# Substitutions in a nanobody designed against StdB_3

The target was the StdB_3 protein of Salmonella enterica.

Target sequence: MLTEGAVGYRKIDASQGEQVLGHIRLADGASPPFGSLVVSGKTGRTAGMVGDDGLAYLTGLSGEDRRTLNVSWDGRVQCRLTLPETVTLSRGPLLLPCR

Starting nanobody, numbered sequentially along the chain: QVQLQESGGGLVQAGGSLRLSCAASGRVPFPYAFGWFRQAPGKEREFVTAINVFGRIANYADSVKGRFTISRDNAKNTAYLQMNSLKPEDTAVYYCAGEVTPGTITREGYDYWGQGTQVTVSS

Backbone model:
């Protein structure tokens, strides 16, 4: 059993990378369309896909990936979001403004 | 075993109901999918059902279809298995399992497992 969260630095550690569950919201309060992609602005890696009501399960995030995530549909980036610094160990879905 | 914790098992008479819970702790990655498995004495572990973060549910095992219902509460990071019309054949240790890789929900690929909770259905 691991009791130390900092040990997630090792590349062979199954806990490497963060998982975030959140509802993505546009400036007008709407959700991105079902199927929108969430992509790291830094690395270009796909972090997840948007489901109903803006729900997205975002994975494989590093510290740099968390700073800018691009949300795309209709073939282009439509808005960007930044994960809060305190989402690690978060319980339950976050509200993720996208602008 | 410390990553997922089942509760709600016990002794119940045939025809009765139980609700199992599986809580993922704050140190367990937020599971993309929760799966329920069971293992009766002397038998291989059987996949019962699974549910993902979006509420999509894998096919139930034929033996429980219509009697068991899976659900999850994303706010609590917890999955539930409502078991109605229980039969002696449902007697088993029930295991919760977690998967953190998005994809089609299947009976395979679960990385995290609970310790199990005993369900005993008397005739």
């Amino acid at each position: 059993m691991l009791t130390e969260g900092a040990v997630g630095y090792r590349k062979i550690d199954a806990s490497q990378g963060e998982q975030v569950l959140g509802h993505i919201r546009l400036a007008d309060g709407a959700s991105p369309p079902f199927g929108s992609l969430v992509v790291s602005g830094k690395t270009g890696r796909t972090a997840g896909m948007v489901g109903d009501d803006g729900l997205a399960y975002l994975t494989g995030l590093s510290g740099e990936d968390r700073r800018t995530l691009n949300v795309s549909w209709d073939g282009r980036v439509q808005c960007r979001l930044t994960l809060p610094e305190t989402v690690t160990l978060s319980r339950g879905p976050l509200l993720l403004p996208c602008r | 075993q410390v990553q997922l914790q089942e509760s709600g098992g016990g002794l119940v008479q045939a025809g009765g109901s139980l609700r199992l819970s599986c809580a993922a702790s704050g140190r367990v990655p937020f599971p993309y999918a929760f799966g329920w498995f069971r293992q009766a004495p002397g038998k291989e572990r059987e996949f019962v059902t699974a549910i993902n973060v979006f509420g999509r549910i894998a096919n139930y095992a034929d033996s429980v279809k219509g009697r068991f219902t899976i659900s999850r509460d994303n706010a609590k990071n917890t999955a539930y298995l409502q078991m109605n019309s229980l039969k002696p054949e449902d007697t088993a240790v029930y295991y919760c399992a977690g998967e953190v890789t998005p994809g089609t929900i299947t009976r395979e690929g679960y990385d995290y497992w609970g310790q199990g909770t005993q369900v005993t259905v008397s005739s």

All structures and effects on binding described here were predicted computationally, and none was measured.

## Variant 1: Gly26→Glu/Val53→Asp/Tyr112→Phe

Gly26→Glu/Val53→Asp/Tyr112→Phe gave a large predicted loss against the starting design, which remained the running best. The binder's Val53, in CDR2, had rested against target Leu21 and Tyr57, whereas Gly26 in CDR1 only grazed target Leu89 and Tyr112 in CDR3 made no consistent contact. The variant could not be placed reliably on the target. Burying a carboxylate against nonpolar side chains is costly, making Asp53 a plausible cause.

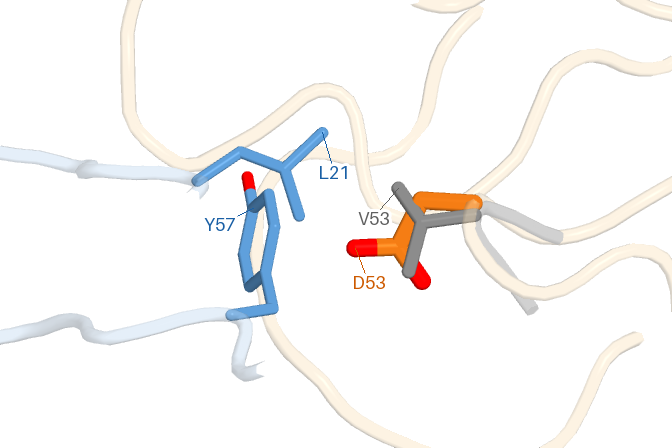
Val53→Asp overlaid on the earlier pose near target Leu21 and Tyr57, with the old side chain gray, the new one orange and target residues blue. Here and below, any dashes link polar atoms that lie close in one sampled model; some don't hold up in repeat predictions, and the text doesn't count them.

## Variant 2: Phe30→Thr/Tyr32→Phe/Phe54→Val

A predicted loss followed Phe30→Thr/Tyr32→Phe/Phe54→Val, and no dependable binding mode emerged. In the binder's CDR1, Phe30 had lain against target Leu21, Tyr57 and Gly92, Tyr32 had leaned on Tyr57, and both had formed backbone hydrogen bonds to that tyrosine. Phe54 in CDR2 had covered target Gly51 and Leu55. Exchanging two rings for short, branched side chains probably left too little surface to cover these patches.

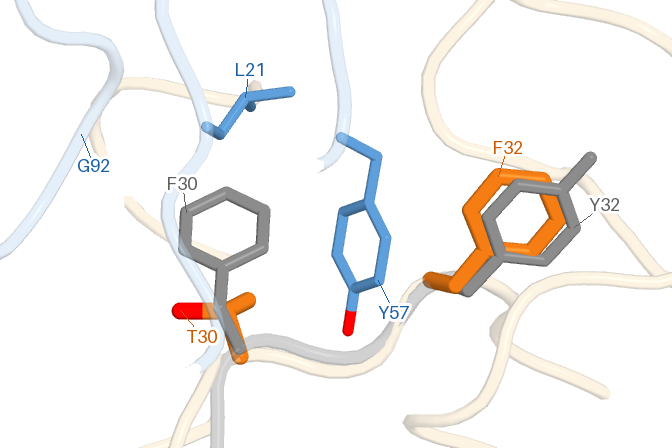
Phe30→Thr and Tyr32→Phe overlaid on the earlier pose, with target Leu21, Tyr57 and Gly92.

## Variant 3: Gly26→Met/Val53→Gln/Tyr112→Ser

Gly26→Met/Val53→Gln/Tyr112→Ser produced a large predicted loss and an uncertain placement. Of the replaced binder residues, only Val53 had made substantial contact. Glutamine is neutral but longer and more polar than valine, and may have fitted poorly against target Leu21 and Tyr57. Losing the backbone flexibility of Gly26 could also have mattered.

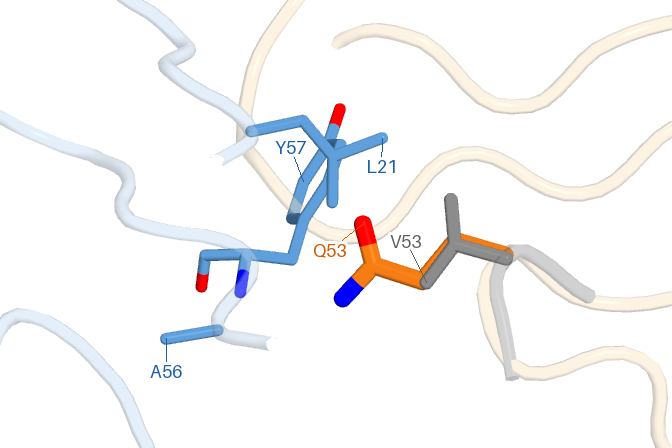
Val53→Gln overlaid on the earlier pose, with target Leu21, Ala56 and Tyr57.

## Variant 4: Arg27→Asn/Pro29→Ser/Tyr32→Leu

The predicted loss from Arg27→Asn/Pro29→Ser/Tyr32→Leu was large, and the model did not settle on a complex. Within CDR1, Arg27 had lacked a stable partner, Pro29 had sat against target Gln19, and Tyr32 had engaged target Tyr57. Leucine cannot reproduce the flat face of a ring, which may explain part of the result.

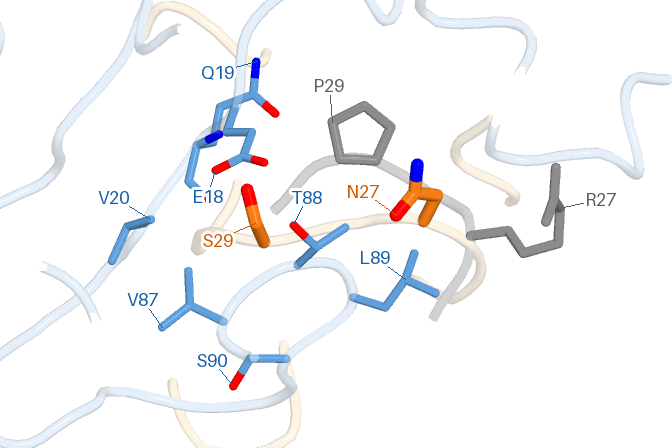
Pro29→Ser and Arg27→Asn overlaid on the earlier pose, with target residues including Gln19, Leu89 and Ser90.

## Variant 5: Tyr32→Phe/Val53→Ile

Tyr32→Phe/Val53→Ile led to a large predicted loss, with no trustworthy arrangement of the two proteins. Both binder positions had contacted target Tyr57, and Val53 had also met Leu21. The substitutions were chemically mild, removing a hydroxyl and adding a methylene group, so the outcome suggested little tolerance for altered shape here.

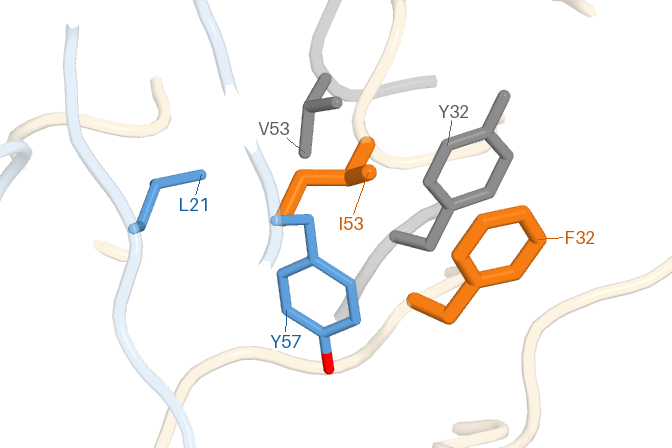
Val53→Ile and Tyr32→Phe, with target Leu21 and Tyr57.

## Variant 6: Pro29→Ala/Tyr32→Phe/Val100→Leu

Pro29→Ala/Tyr32→Phe/Val100→Leu left predicted binding essentially unchanged and was not carried forward. The binder repositioned, and its Val28 took up contact with target Gln19 as Ala29 relinquished it. Phe32 preserved both the packing and the backbone hydrogen bond to target Tyr57. Leu100 in CDR3 added another backbone bond to Tyr57, which valine had only brushed. The Tyr32 hydroxyl thus appeared dispensable, pointing to Ile53 as the likelier difficulty in variant 5.

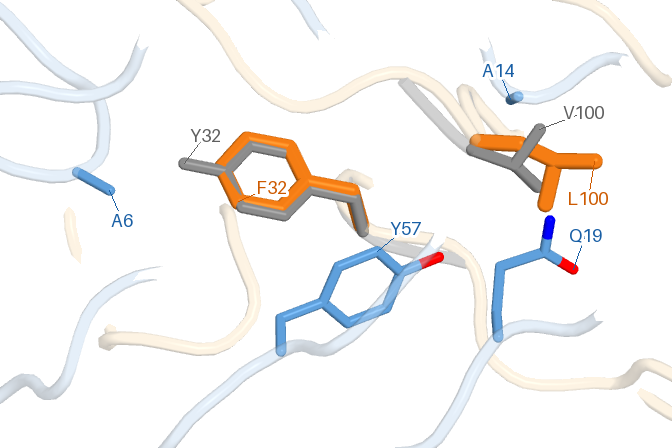
Val100→Leu and Tyr32→Phe, with the old binder overlaid on the new pose near target Gln19 and Tyr57.

## Variant 7: Phe30→His/Val100→Leu/Glu108→Asp

Phe30→His/Val100→Leu/Glu108→Asp gave a predicted gain and became the running best. In an adjusted orientation, the binder's His30 gave up the packing of phenylalanine on target Tyr57 but kept the backbone bond to it and the contacts with Leu21 and Gly92. It also hydrogen-bonded to the backbone of target Arg91. Leu100 lightly touched target Gln19, Tyr57 and Thr59, while CDR3 position 108 stayed out of contact. A ring with polar atoms may suit this border between nonpolar side chains and exposed backbone, although the histidine was not tested alone.

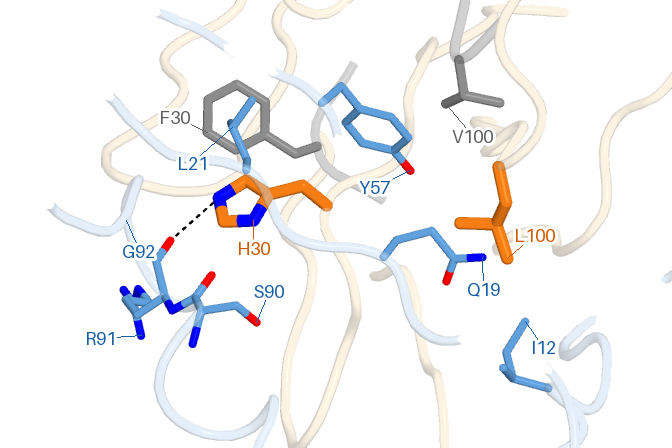
Phe30→His and Val100→Leu, with target residues including Leu21, Tyr57, Arg91 and Gly92.

## Variant 8: Phe54→Ile/Pro102→Val/Asp108→Thr

Against the new running best, Phe54→Ile/Pro102→Val/Asp108→Thr incurred a large predicted loss and could not be positioned with confidence. The binder's Phe54 had covered target Gly51 and Leu55, and Pro102 in CDR3 had pressed on target Tyr57 and Thr59. Asp108 had no regular partner. Glycine leaves a flat surface well suited to a ring, and proline constrains its loop, so either of the first two substitutions could have been disruptive.

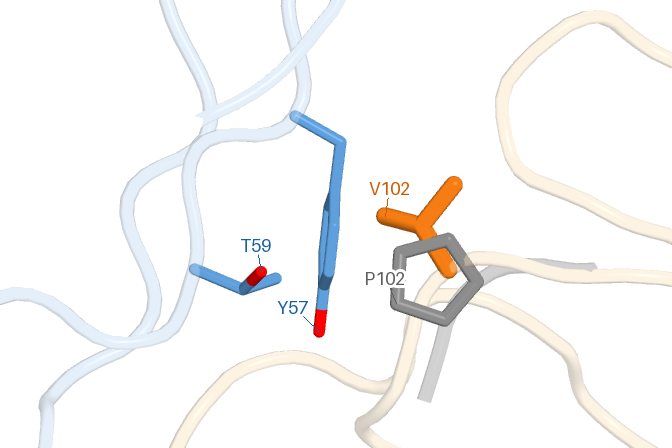
Pro102→Val overlaid on the earlier pose, with target Tyr57 and Thr59.

## Variant 9: Tyr32→Ile/Leu100→Val/Arg107→Gln

With Tyr32→Ile/Leu100→Val/Arg107→Gln came a large predicted loss and no reliable complex. In CDR3, Arg107 had made no lasting contact, and position 100 merely returned to the valine that the starting design had accommodated. Suspicion therefore fell on binder position 32, where an aliphatic side chain again replaced the ring beside target Tyr57.

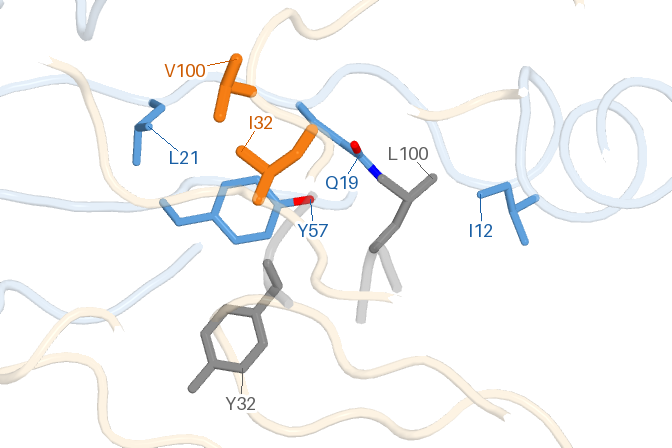
Tyr32→Ile and Leu100→Val, with target Ile12, Gln19, Leu21 and Tyr57.

## Variant 10: Asp108→Gly/Tyr112→Glu

Asp108→Gly/Tyr112→Glu resulted in a predicted loss. Neither CDR3 position touched the target consistently before or after. The binder nevertheless moved, and its Asn77 gained a hydrogen bond to the backbone of target Arg91. The contacts did not explain the loss, which may have reflected altered loop conformation.

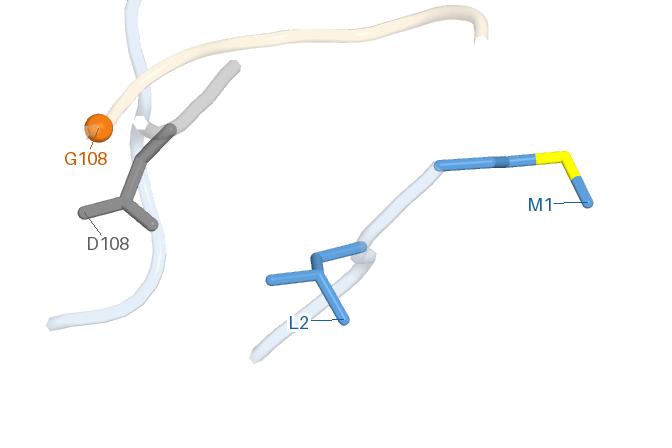
Asp108→Gly, with target Met1 and Leu2.

## Variant 11: His30→Leu/Tyr112→Glu

For His30→Leu/Tyr112→Glu the predicted loss was large, and the binding mode became indeterminate. The binder's His30 had contacted target Leu21 and Gly92 and hydrogen-bonded to Tyr57 and Arg91. Because variant 10 had retained a defined complex with Glu112, the further damage probably came from leucine, which has neither a flat ring nor a polar side chain.

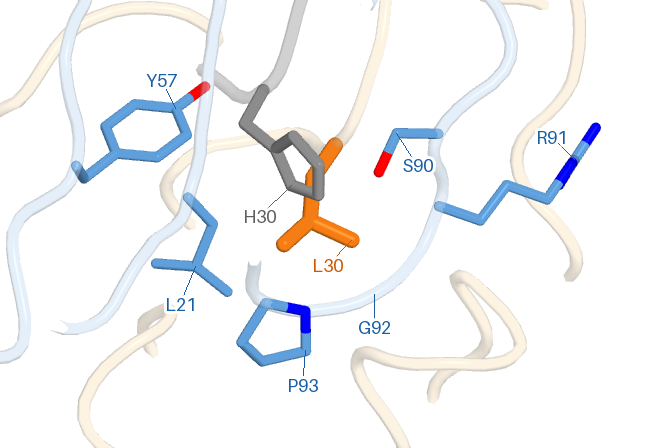
His30→Leu, with target residues including Leu21, Tyr57, Arg91 and Gly92.

## Variant 12: Tyr32→Asp/Val53→Ser

Tyr32→Asp/Val53→Ser caused a large predicted loss, leaving no credible placement. Both original binder side chains had lain against target Tyr57, with Val53 also reaching Leu21. Small polar replacements would be expected to cover this patch poorly, and aspartate would be costly to strip of water.

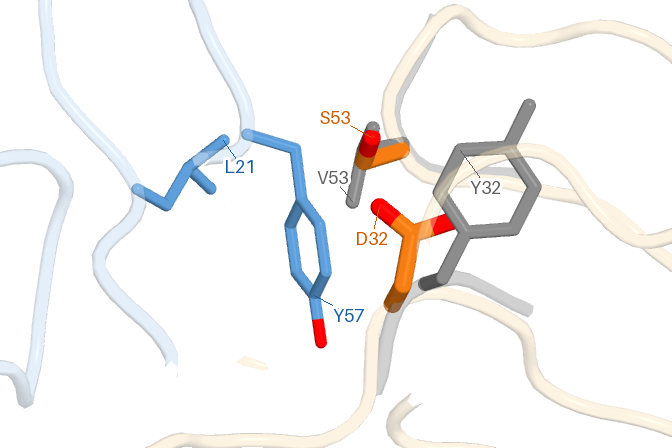
Val53→Ser and Tyr32→Asp overlaid on the earlier pose, with target Leu21 and Tyr57.

## Variant 13: Pro29→Leu/Pro31→Asn/Asp108→Ser

A large predicted loss accompanied Pro29→Leu/Pro31→Asn/Asp108→Ser, whose position on the target was unresolved. In the running best, Pro29 of CDR1 had only skimmed target Gln19 and Ser90, Pro31 had skimmed target Tyr57, and Asp108 had no consistent contact. Such marginal interactions offered little explanation for so large an effect.

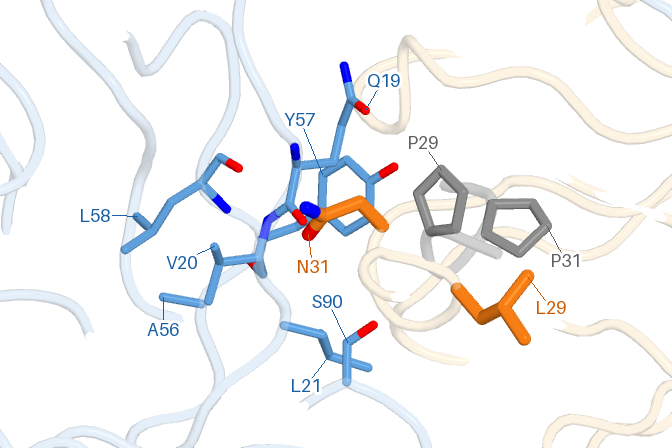
Pro29→Leu and Pro31→Asn overlaid on the earlier pose, with target residues including Gln19, Tyr57 and Ser90.

## Variant 14: Pro29→Lys/Pro31→Tyr

Pro29→Lys/Pro31→Tyr yielded a predicted gain and was adopted as the running best. The binder resettled with Lys29 lying against target Arg91, despite their shared positive charge, while Tyr31 touched target Tyr57 as lightly as proline had. Contact along the hydrocarbon portion of lysine may have offset the repulsion, or the pair may have reshaped CDR1 favorably. Neither substitution could be credited alone, but the prolines were evidently replaceable.

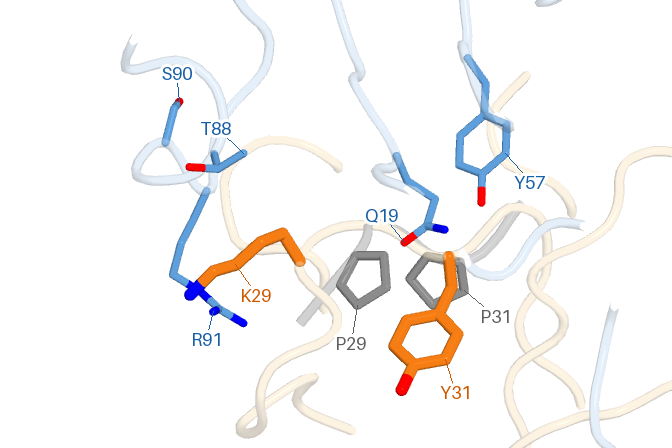
Pro29→Lys and Pro31→Tyr, with target residues including Gln19, Tyr57 and Arg91.

## Variant 15: Tyr31→Gly/Tyr112→Ile

Relative to the updated running best, Tyr31→Gly/Tyr112→Ile showed a large predicted loss and no well-defined complex. The binder's Tyr31 had been only marginally in touch with target Tyr57, and Tyr112 had no steady partner, so lost contacts seemed an insufficient cause. Glycine may have loosened the loop between the contacting residues His30 and Tyr32.

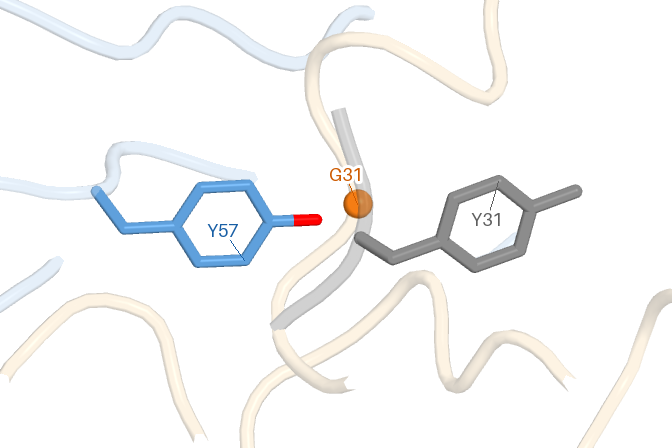
Tyr31→Gly, with target Tyr57.

## Variant 16: Arg27→Lys/Arg56→His/Asp111→Ile

Arg27→Lys/Arg56→His/Asp111→Ile brought a large predicted loss. Binder positions 27 in CDR1 and 111 in CDR3 remained without stable contacts, and His56 in CDR2 lost the faint contact of arginine with target Phe34. The binder moved, and the charge of its Lys29 no longer lay close to target Arg91. These modest changes did not account for the size of the loss.

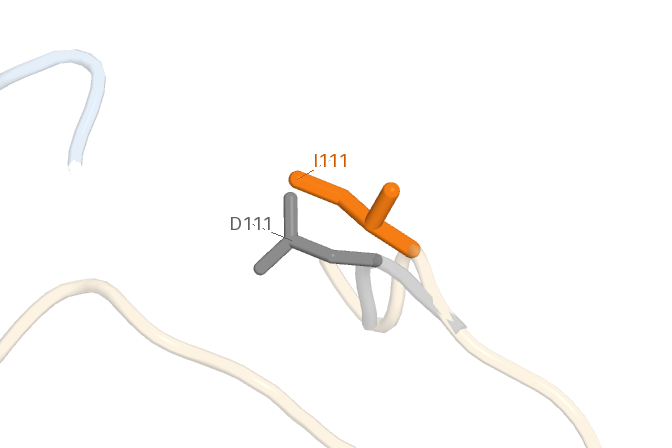
Asp111→Ile, with the old binder overlaid on the new pose and no target residue near enough to draw.

## Variant 17: His30→Phe/Phe54→Ile

His30→Phe/Phe54→Ile registered a large predicted loss and could not be docked convincingly. The binder's His30 had sat against target Leu21 and Gly92, but phenylalanine had occupied that site in the starting design. The likelier cause was removal of the Phe54 ring from target Gly51 and Leu55, consistent with variants 2 and 8.

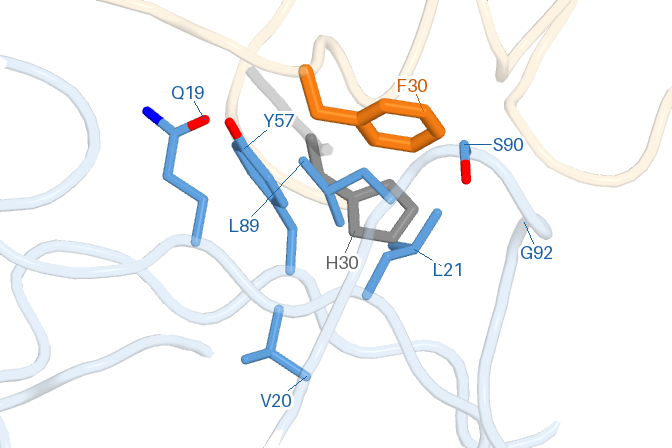
His30→Phe, with target residues including Leu21, Tyr57 and Gly92.

## Variant 18: His30→Phe/Gly103→Ser/Asp111→Ala

The outcome of His30→Phe/Gly103→Ser/Asp111→Ala was a predicted loss. The binder's Phe30 kept the contacts with target Leu21 and Gly92 and the backbone bond to Tyr57, and also reached Arg91. In CDR3, Ser103 stayed out of contact and Ala111 grazed target Arg10. As the binder shifted, the charge of Lys29 moved away from target Arg91 and Tyr32 lost its backbone bond to target Tyr57, a possible source of the loss.

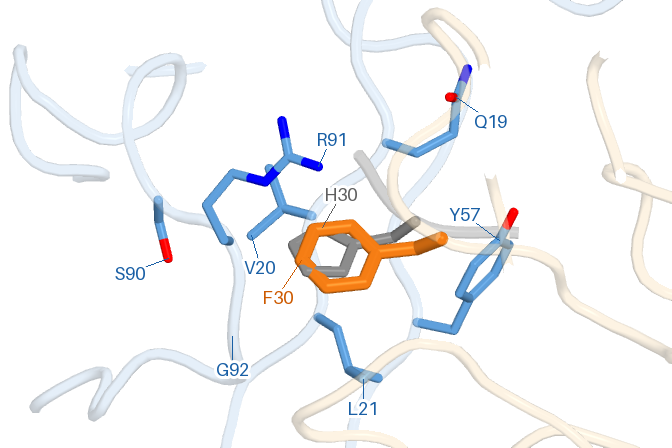
His30→Phe, with target residues including Leu21, Tyr57, Arg91 and Gly92.

## Variant 19: Val28→Thr/His30→Trp/Tyr31→Leu

Val28→Thr/His30→Trp/Tyr31→Leu ended in a predicted loss. The binder's Trp30 spread across target Gln19, Val20, Leu21, Tyr57, Gly92 and Pro93 and kept the backbone bond to Tyr57. Thr28 lost the slight contact of valine with target Gln19, while Leu31 still skimmed target Tyr57. The binder reoriented, drawing the charge of Lys29 away from target Arg91. Broader contact did not ensure a gain, perhaps because the bulky ring displaced the loop.

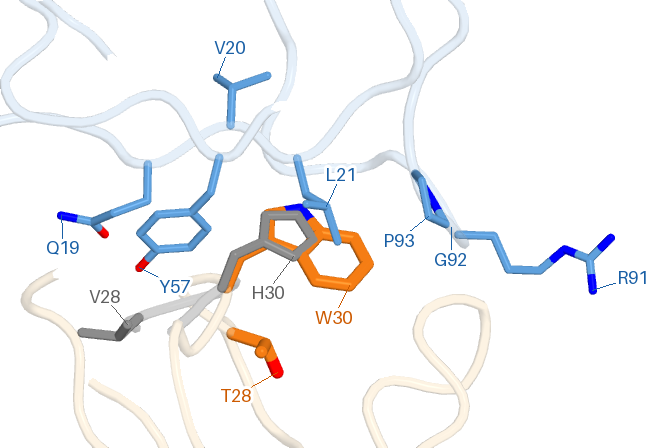
His30→Trp and Val28→Thr, with target residues including Gln19, Leu21, Tyr57 and Pro93.

## Final design

Variant 14 was the best design overall, with a large predicted gain over the start and a moderately confident modelled interface. It carried Pro29→Lys/Phe30→His/Pro31→Tyr/Val100→Leu/Glu108→Asp.

Final sequence: QVQLQESGGGLVQAGGSLRLSCAASGRVKHYYAFGWFRQAPGKEREFVTAINVFGRIANYADSVKGRFTISRDNAKNTAYLQMNSLKPEDTAVYYCAGELTPGTITRDGYDYWGQGTQVTVSS

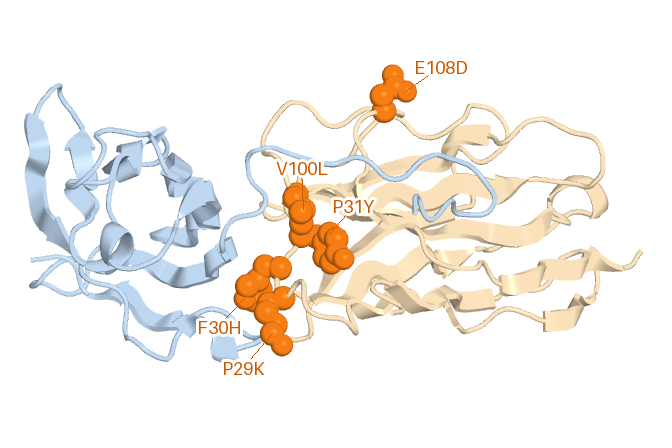
The final complex, with the target pale blue, the binder pale orange and side chains differing from the start as orange spheres.

## What the predictions favored

The modelled interface centered on target Tyr57 and Leu21, both in strands. The binder's His30, Tyr32 and Leu100 formed backbone hydrogen bonds to Tyr57, while Tyr32, Val53 and Pro102 packed against it. His30, Val53 and framework Asn74 covered Leu21. At the margins, Phe54 lay on target Gly51 and Leu55, and target Arg91 met the side chain of Lys29 and the backbone of framework Ala24.

The predictions favored a compact ring at binder position 30, preferably histidine, although its hydrogen bond to target Arg91 did not persist in the final model. They also favored tyrosine or phenylalanine at 32, valine at 53, phenylalanine at 54 and, on thinner evidence, proline at 102. Lys29 and Tyr31 were supported as a pair, and Leu100 only in combination.

Designs fared worse with nonaromatic residues at 30, 32 or 54, with polar or larger residues at 53, and with glycine at 31. Every variant that replaced Tyr112 also showed a predicted loss, so lack of target contact did not make a position safe to change. Because substitutions were always combined, these preferences remained inferences.